# Fitting a minibinder to a lysine-rich face of osmotically inducible protein C

Let's begin with one lysine on our target, osmotically inducible protein C from Bacillaceae. Our 66-residue starting minibinder meets it from two helices, laying hydrophobic side chains against it and an aspartate by its charged tip. Every structure and binding effect here comes from calculation, with no experiment behind it.

The target: MKFNYADEAFETEFEFGKLTISGDEEKGFRPFQLMVSSIAVCGGSVLRKVLVKQRMEVSGLQIEAEVTRDPERANRLTEIRLHYIIEGEQLVESKVAKAVELASKNCPMAQTVIDCVNIEETFEIRKN

The starting binder: SPYSSDAERLAAQEALLQEVRDKAEQGESKEVLEDVILRIIFLTIQMPGHAEADRILDQAYEVKDQ

Here is the predicted structure of the unmutated complex.
Amino acid sequence: MKFNYADEAFETEFEFGKLTISGDEEKGFRPFQLMVSSIAVCGGSVLRKVLVKQRMEVSGLQIEAEVTRDPERANRLTEIRLHYIIEGEQLVESKVAKAVELASKNCPMAQTVIDCVNIEETFEIRKN
Amino acid sequence: SPYSSDAERLAAQEALLQEVRDKAEQGESKEVLEDVILRIIFLTIQMPGHAEADRILDQAYEVKDQ
Repeated sequence: MKFNYADEAFETEFEFGKLTISGDEEKGFRPFQLMVSSIAVCGGSVLRKVLVKQRMEVSGLQIEAEVTRDPERANRLTEIRLHYIIEGEQLVESKVAKAVELASKNCPMAQTVIDCVNIEETFEIRKN
Repeated sequence: SPYSSDAERLAAQEALLQEVRDKAEQGESKEVLEDVILRIIFLTIQMPGHAEADRILDQAYEVKDQ
């Protein structure tokens, strides 16, 4: 990976396209939001795959993420709260709960920070 | 994953499949069998598109549904 600085931002190119990163939200995506996005989508992707393999049809999956930061330690992330909103057919709450409980344990991004960032996971099932 | 190869993952799946069979023969509930199957599922998603991994998962469901 190479990151080139210009105009208050760093830019790189991945297989999918260009990524521009800046502490200024007018100049690029902010670093902490990219870190949270990586963890949230990693967990949600694991969850969706598991739910399908449990023979449950997922027609919608949304992730709400809230964070806590420590201003006394460079605004480091201390907690990420993920809330999964799951819509689908044949959803059994007890099966979904077990899948959610194990999602972060099977997510490489969550496991990378597990010793320093508390990750809390909750869910709701939306009925038609 | 603690496994360095698909061969190791498949071996772990086979051991879990045997656990499903053993628990079914012991009269354990379908919920208990599903807990073991969930562990098979987590190995299956690490081997996307792997026909043998998918077959092992299908066999576990066949045991549960008997």

That lysine is K53. The target surrounds it with V50, Q54 and the loop residue R55, and another helical stretch offers K95, K98, L102, K105 and N106. Every swap is in the binder, and each variant is compared with the reference, the best design so far.

## I41→L

Our first variant, I41→L, is predicted to be strongly deleterious. On the binder's second helix, I41 rests against the target's V50, K53 and Q54. With leucine there is no reliable pose to inspect, so we can only suspect that isoleucine's branching suits this spot.

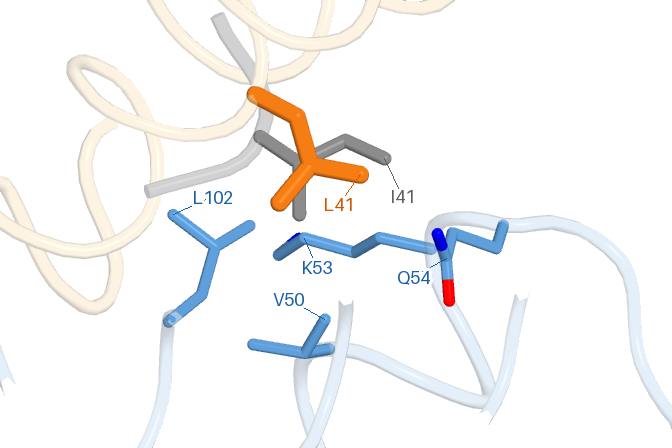
I41→L beside the target's V50, K53, Q54 and L102, with the old side chain gray, the new one orange and target residues blue. Only one of the repeated predictions is pictured each time, with dashes for its possible hydrogen bonds; some don't hold up in repeat predictions, and the text doesn't count them.

## E34→D and D35→E

Together, E34→D and D35→E are predicted to be neutral. On the second helix, position 34 keeps its salt bridge to the target's K95, while 35 loses its bridge to K98. The binder's K64 also comes near K95, a like charge. These acids apparently have some latitude, and the reference stands.

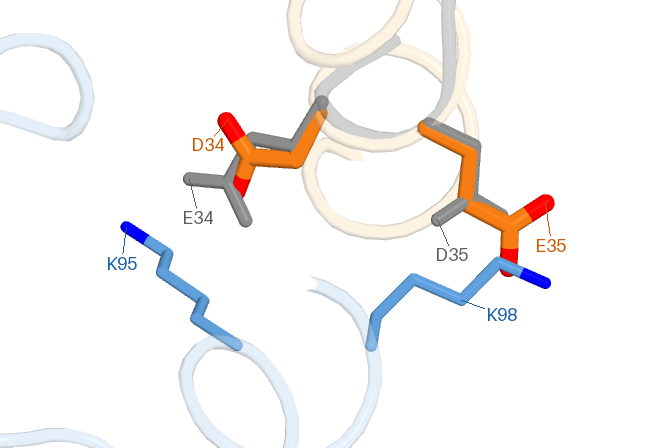
E34→D and D35→E with the target's K95 and K98.

## L38→V and Q46→S

Pairing L38→V with Q46→S, both on the second helix, gives a deleterious prediction. L38 lies against the target's Q54, K98 and L102, and the shorter valine misses Q54. Serine gives up the binder's faint touch on the target's N106. The binder's D35 also loses its bridge, while E34 settles against K95. We cannot divide the blame between the swaps.

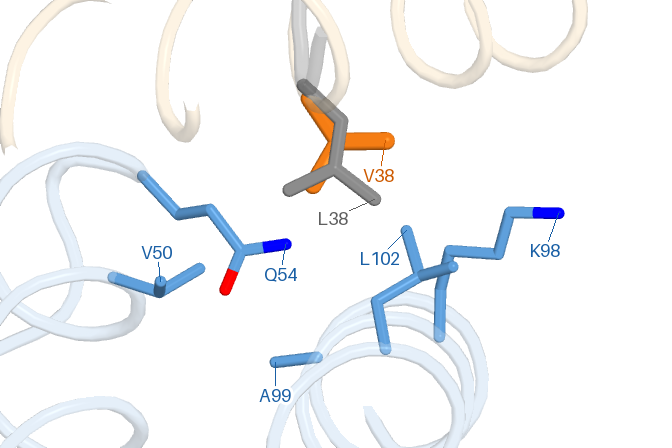
L38→V among the target's V50, Q54, K98, A99 and L102.

## Q46→N

Q46→N alone is predicted to be neutral. The binder's glutamine only grazes the target's N106, and the shorter asparagine has no lasting partner, so there seems little to lose.

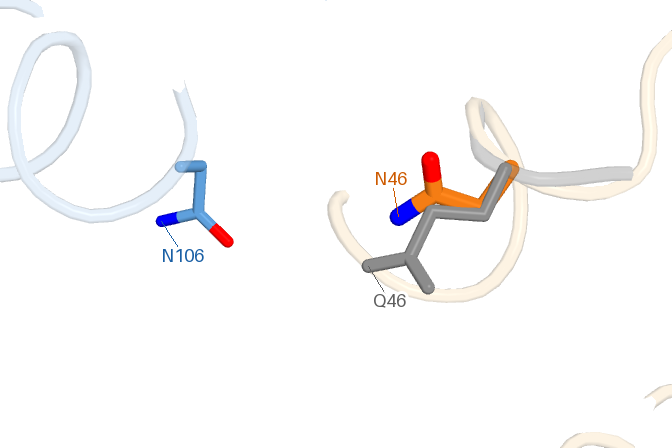
Q46→N near the target's N106.

## F42→D

F42→D is predicted to be beneficial and becomes the reference. The second-helix phenylalanine lies on the target's V50, L102 and N106. Aspartate keeps L102, forms a salt bridge with K105 and hydrogen-bonds to N106. Nearby, the binder's T44 and I45 settle on K53, I45 trades K49 for V50, and I41 leaves V50. The likely lesson is that a seemingly hydrophobic spot can have polar partners within reach.

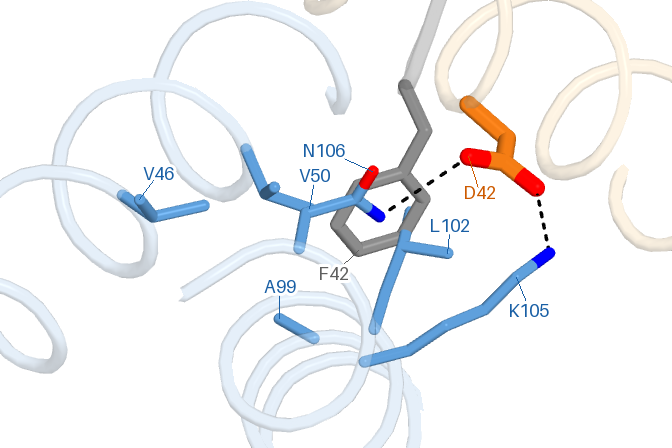
F42→D with the target's V50, L102, K105 and N106.

## D54→E and Y61→H

On the third helix, D54→E with Y61→H is predicted to be beneficial, and we carry both forward. Glutamate keeps the salt bridge to the target's K53. Histidine, like tyrosine, hydrogen-bonds to the K53 backbone and leans on the target's Q54 and R55. Elsewhere, the binder's E34 rests on K95, and I41 replaces I45 against V50. The swapped residues keep their partners, so the gain has no clear explanation and neither can claim it.

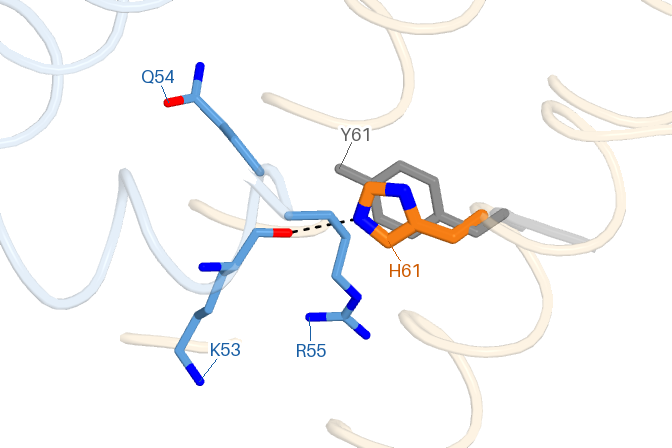
Y61→H beside the target's K53, Q54 and R55.

## A15→E

For A15→E, on the first helix, the prediction is neutral. Neither side chain holds a contact with the target, so the added charge presumably has nothing to pair with.

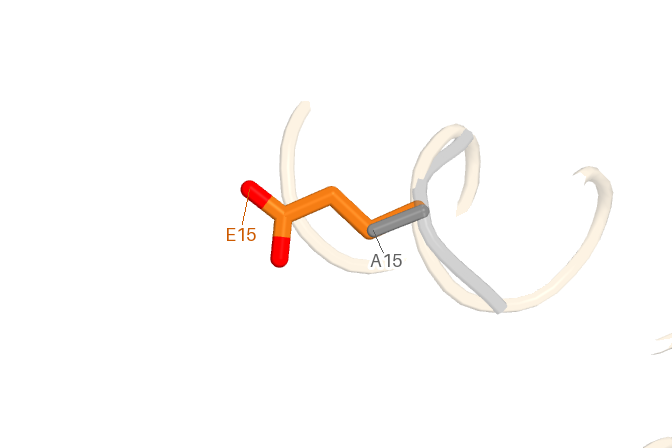
A15→E, with no target residue close enough to draw.

## D65→E

D65→E is predicted to be neutral. Near the end of the third helix, neither acid engages the target, and we keep the reference.

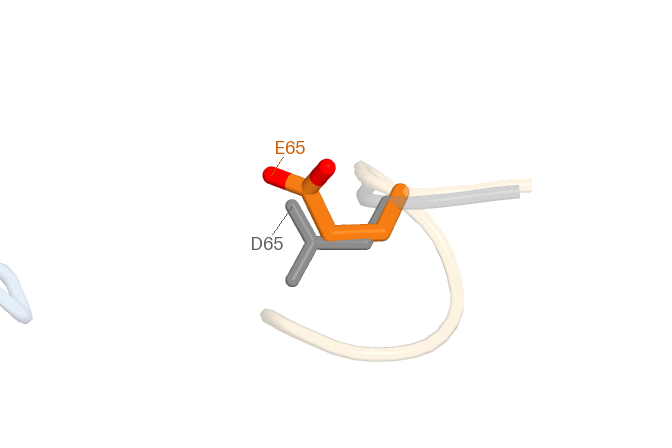
D65→E, with no target residue near enough to show.

## D42→E

Lengthening the acid with D42→E is predicted to be beneficial, giving us a new reference. Glutamate retains the L102 contact, the K105 salt bridge and the N106 hydrogen bond, and now also nestles against those last two target residues. The binder's Q46 gains a hydrogen bond to N106 too. The extra methylene plausibly adds packing while keeping the charge well placed.

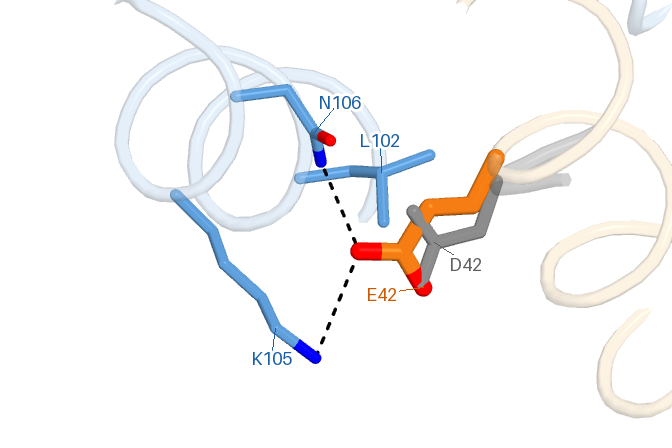
D42→E with the target's L102, K105 and N106.

## H61→R

H61→R is predicted to be severely deleterious. Arginine keeps the hydrogen bond to the target's K53 backbone and still touches R55, but loses Q54, and the binder's E34 stops leaning on K95. Notice that we now have a positive charge beside R55, which makes repulsion a likely cause.

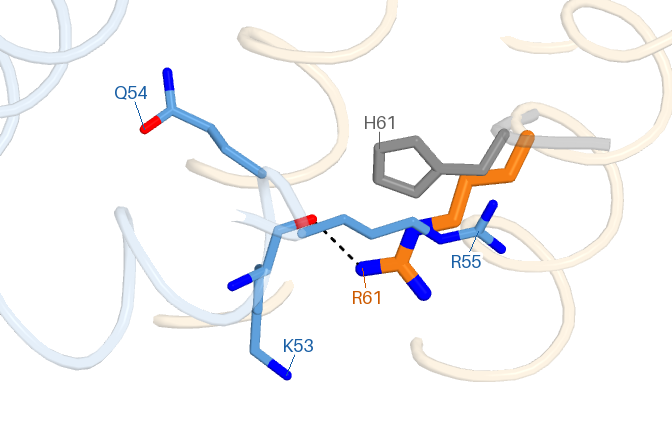
H61→R beside the target's K53, Q54 and R55.

## E42→V and H61→E

The variant combining E42→V and H61→E is predicted to be strongly deleterious. Valine touches only the target's L102 and cannot make the polar bonds to K105 and N106. Glutamate at 61 lies against R55 without forming a salt bridge, and loses Q54 and the K53 backbone bond. The binder's E34, T44 and I45 lose packing too, although I45 picks up the target's K49. Either swap, or both, could be responsible.

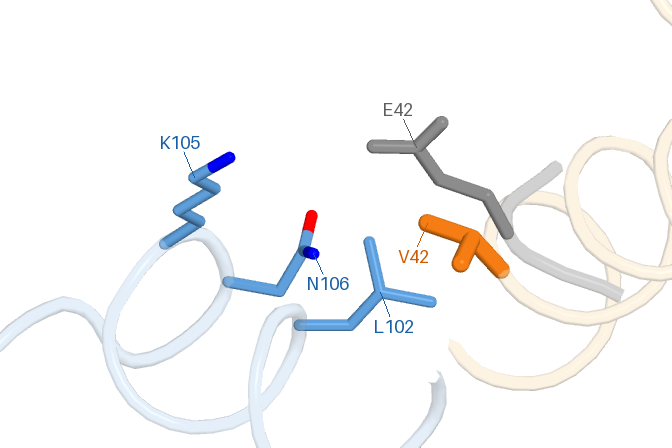
E42→V with the target's L102, K105 and N106.

## L38→F

With L38→F, the predicted effect is deleterious. The ring keeps leucine's partners and adds the target's A99, while the binder's I45 reaches V50 and L102. But the binder's E34, E42 and H61 lose packing against K95, N106 and Q54, respectively. The added bulk may be prying its neighbors out of place.

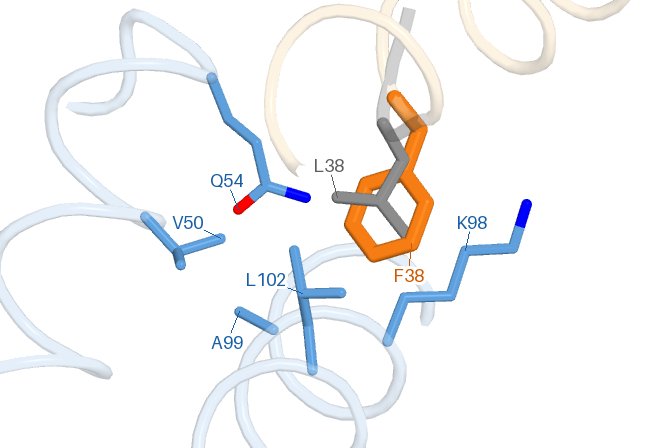
L38→F among the target's V50, Q54, K98, A99 and L102.

## L57→K

L57→K, on the third helix, is predicted to be highly deleterious. Leucine lies along the target's K53, whose hydrocarbon stem can suit a nonpolar partner. Lysine keeps that contact but brings its charge near R55, probably repelling it.

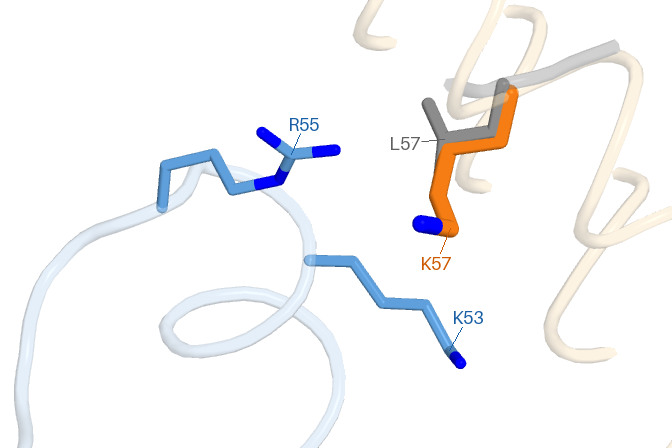
L57→K beside the target's K53 and R55.

## D58→Y

One residue along, D58→Y is predicted to be deleterious. Aspartate forms a salt bridge with the target's R55, whereas tyrosine merely brushes it. Losing the charge pair is the natural explanation.

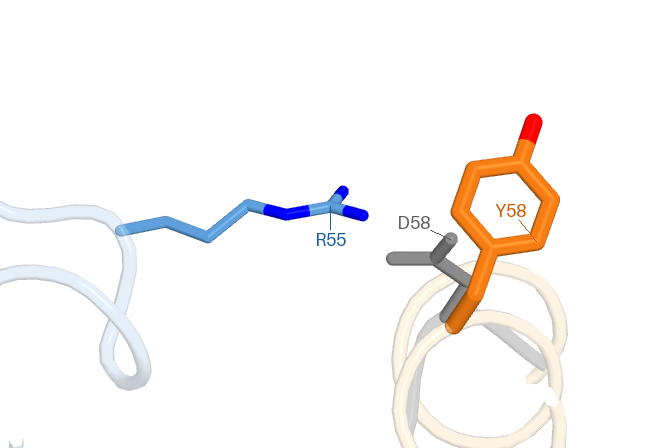
D58→Y with the target's R55.

## D58→Q

The prediction for D58→Q is deleterious as well. Glutamine hydrogen-bonds to the target's R55, but an uncharged amide appears to be a poor substitute for the salt bridge.

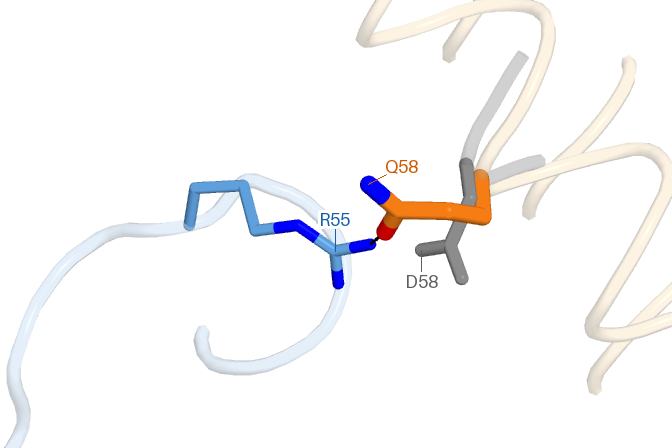
D58→Q with the target's R55.

## L57→Q

L57→Q is predicted to be deleterious. Glutamine still lies on the target's K53, while the binder's I45 shifts from N106 to V50. The loss is smaller than with lysine, suggesting that giving up a nonpolar side chain costs something here and a positive charge costs more.

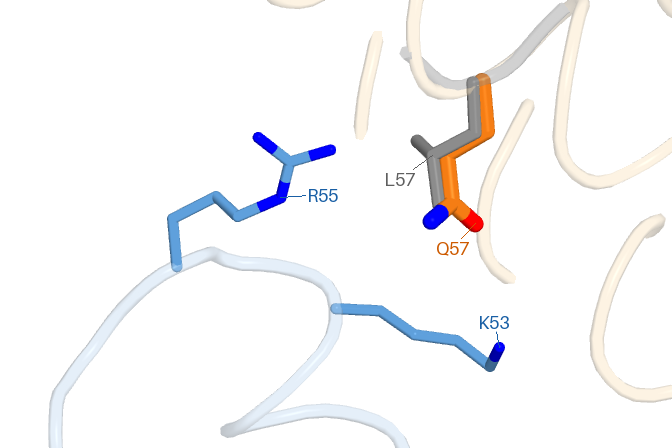
L57→Q beside the target's K53 and R55.

## What this target wants

The best design overall carries F42→E, reached through aspartate, plus D54→E and Y61→H. Its interface is modelled with confidence, and it is predicted to bind far better than the start.

The final binder: SPYSSDAERLAAQEALLQEVRDKAEQGESKEVLEDVILRIIELTIQMPGHAEAERILDQAHEVKDQ

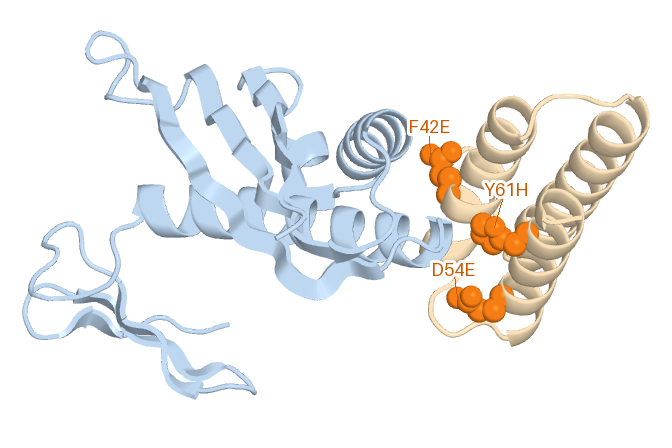
The final complex, with the target pale blue, the binder pale orange and side chains that differ from the start as orange spheres.

The predictions favor fitted nonpolar side chains bordered by acids. On the binder, that means isoleucine at 41 against the target's V50, K53 and Q54, leucine at 38 against Q54, K98 and L102, and leucine at 57 along K53, which the binder's T44 and I45 also touch.

At binder position 42 they favor glutamate, which combines packing with polar bonds to the target's K105 and N106, and at 58 an acid facing R55. The binder's E54 pairs with K53, E34 with K95, and E31 and D35 with K98, though the D35 bridge looks dispensable. At 61, the favored design has a histidine that bonds to the K53 backbone and rests on Q54 and R55.

Above all, the predictions argue against positive charge at binder positions 57 and 61, near the target's R55, and against leucine at 41. They also disfavor a bulky ring at 38, a polar residue at 57 and loss of the acid at 58.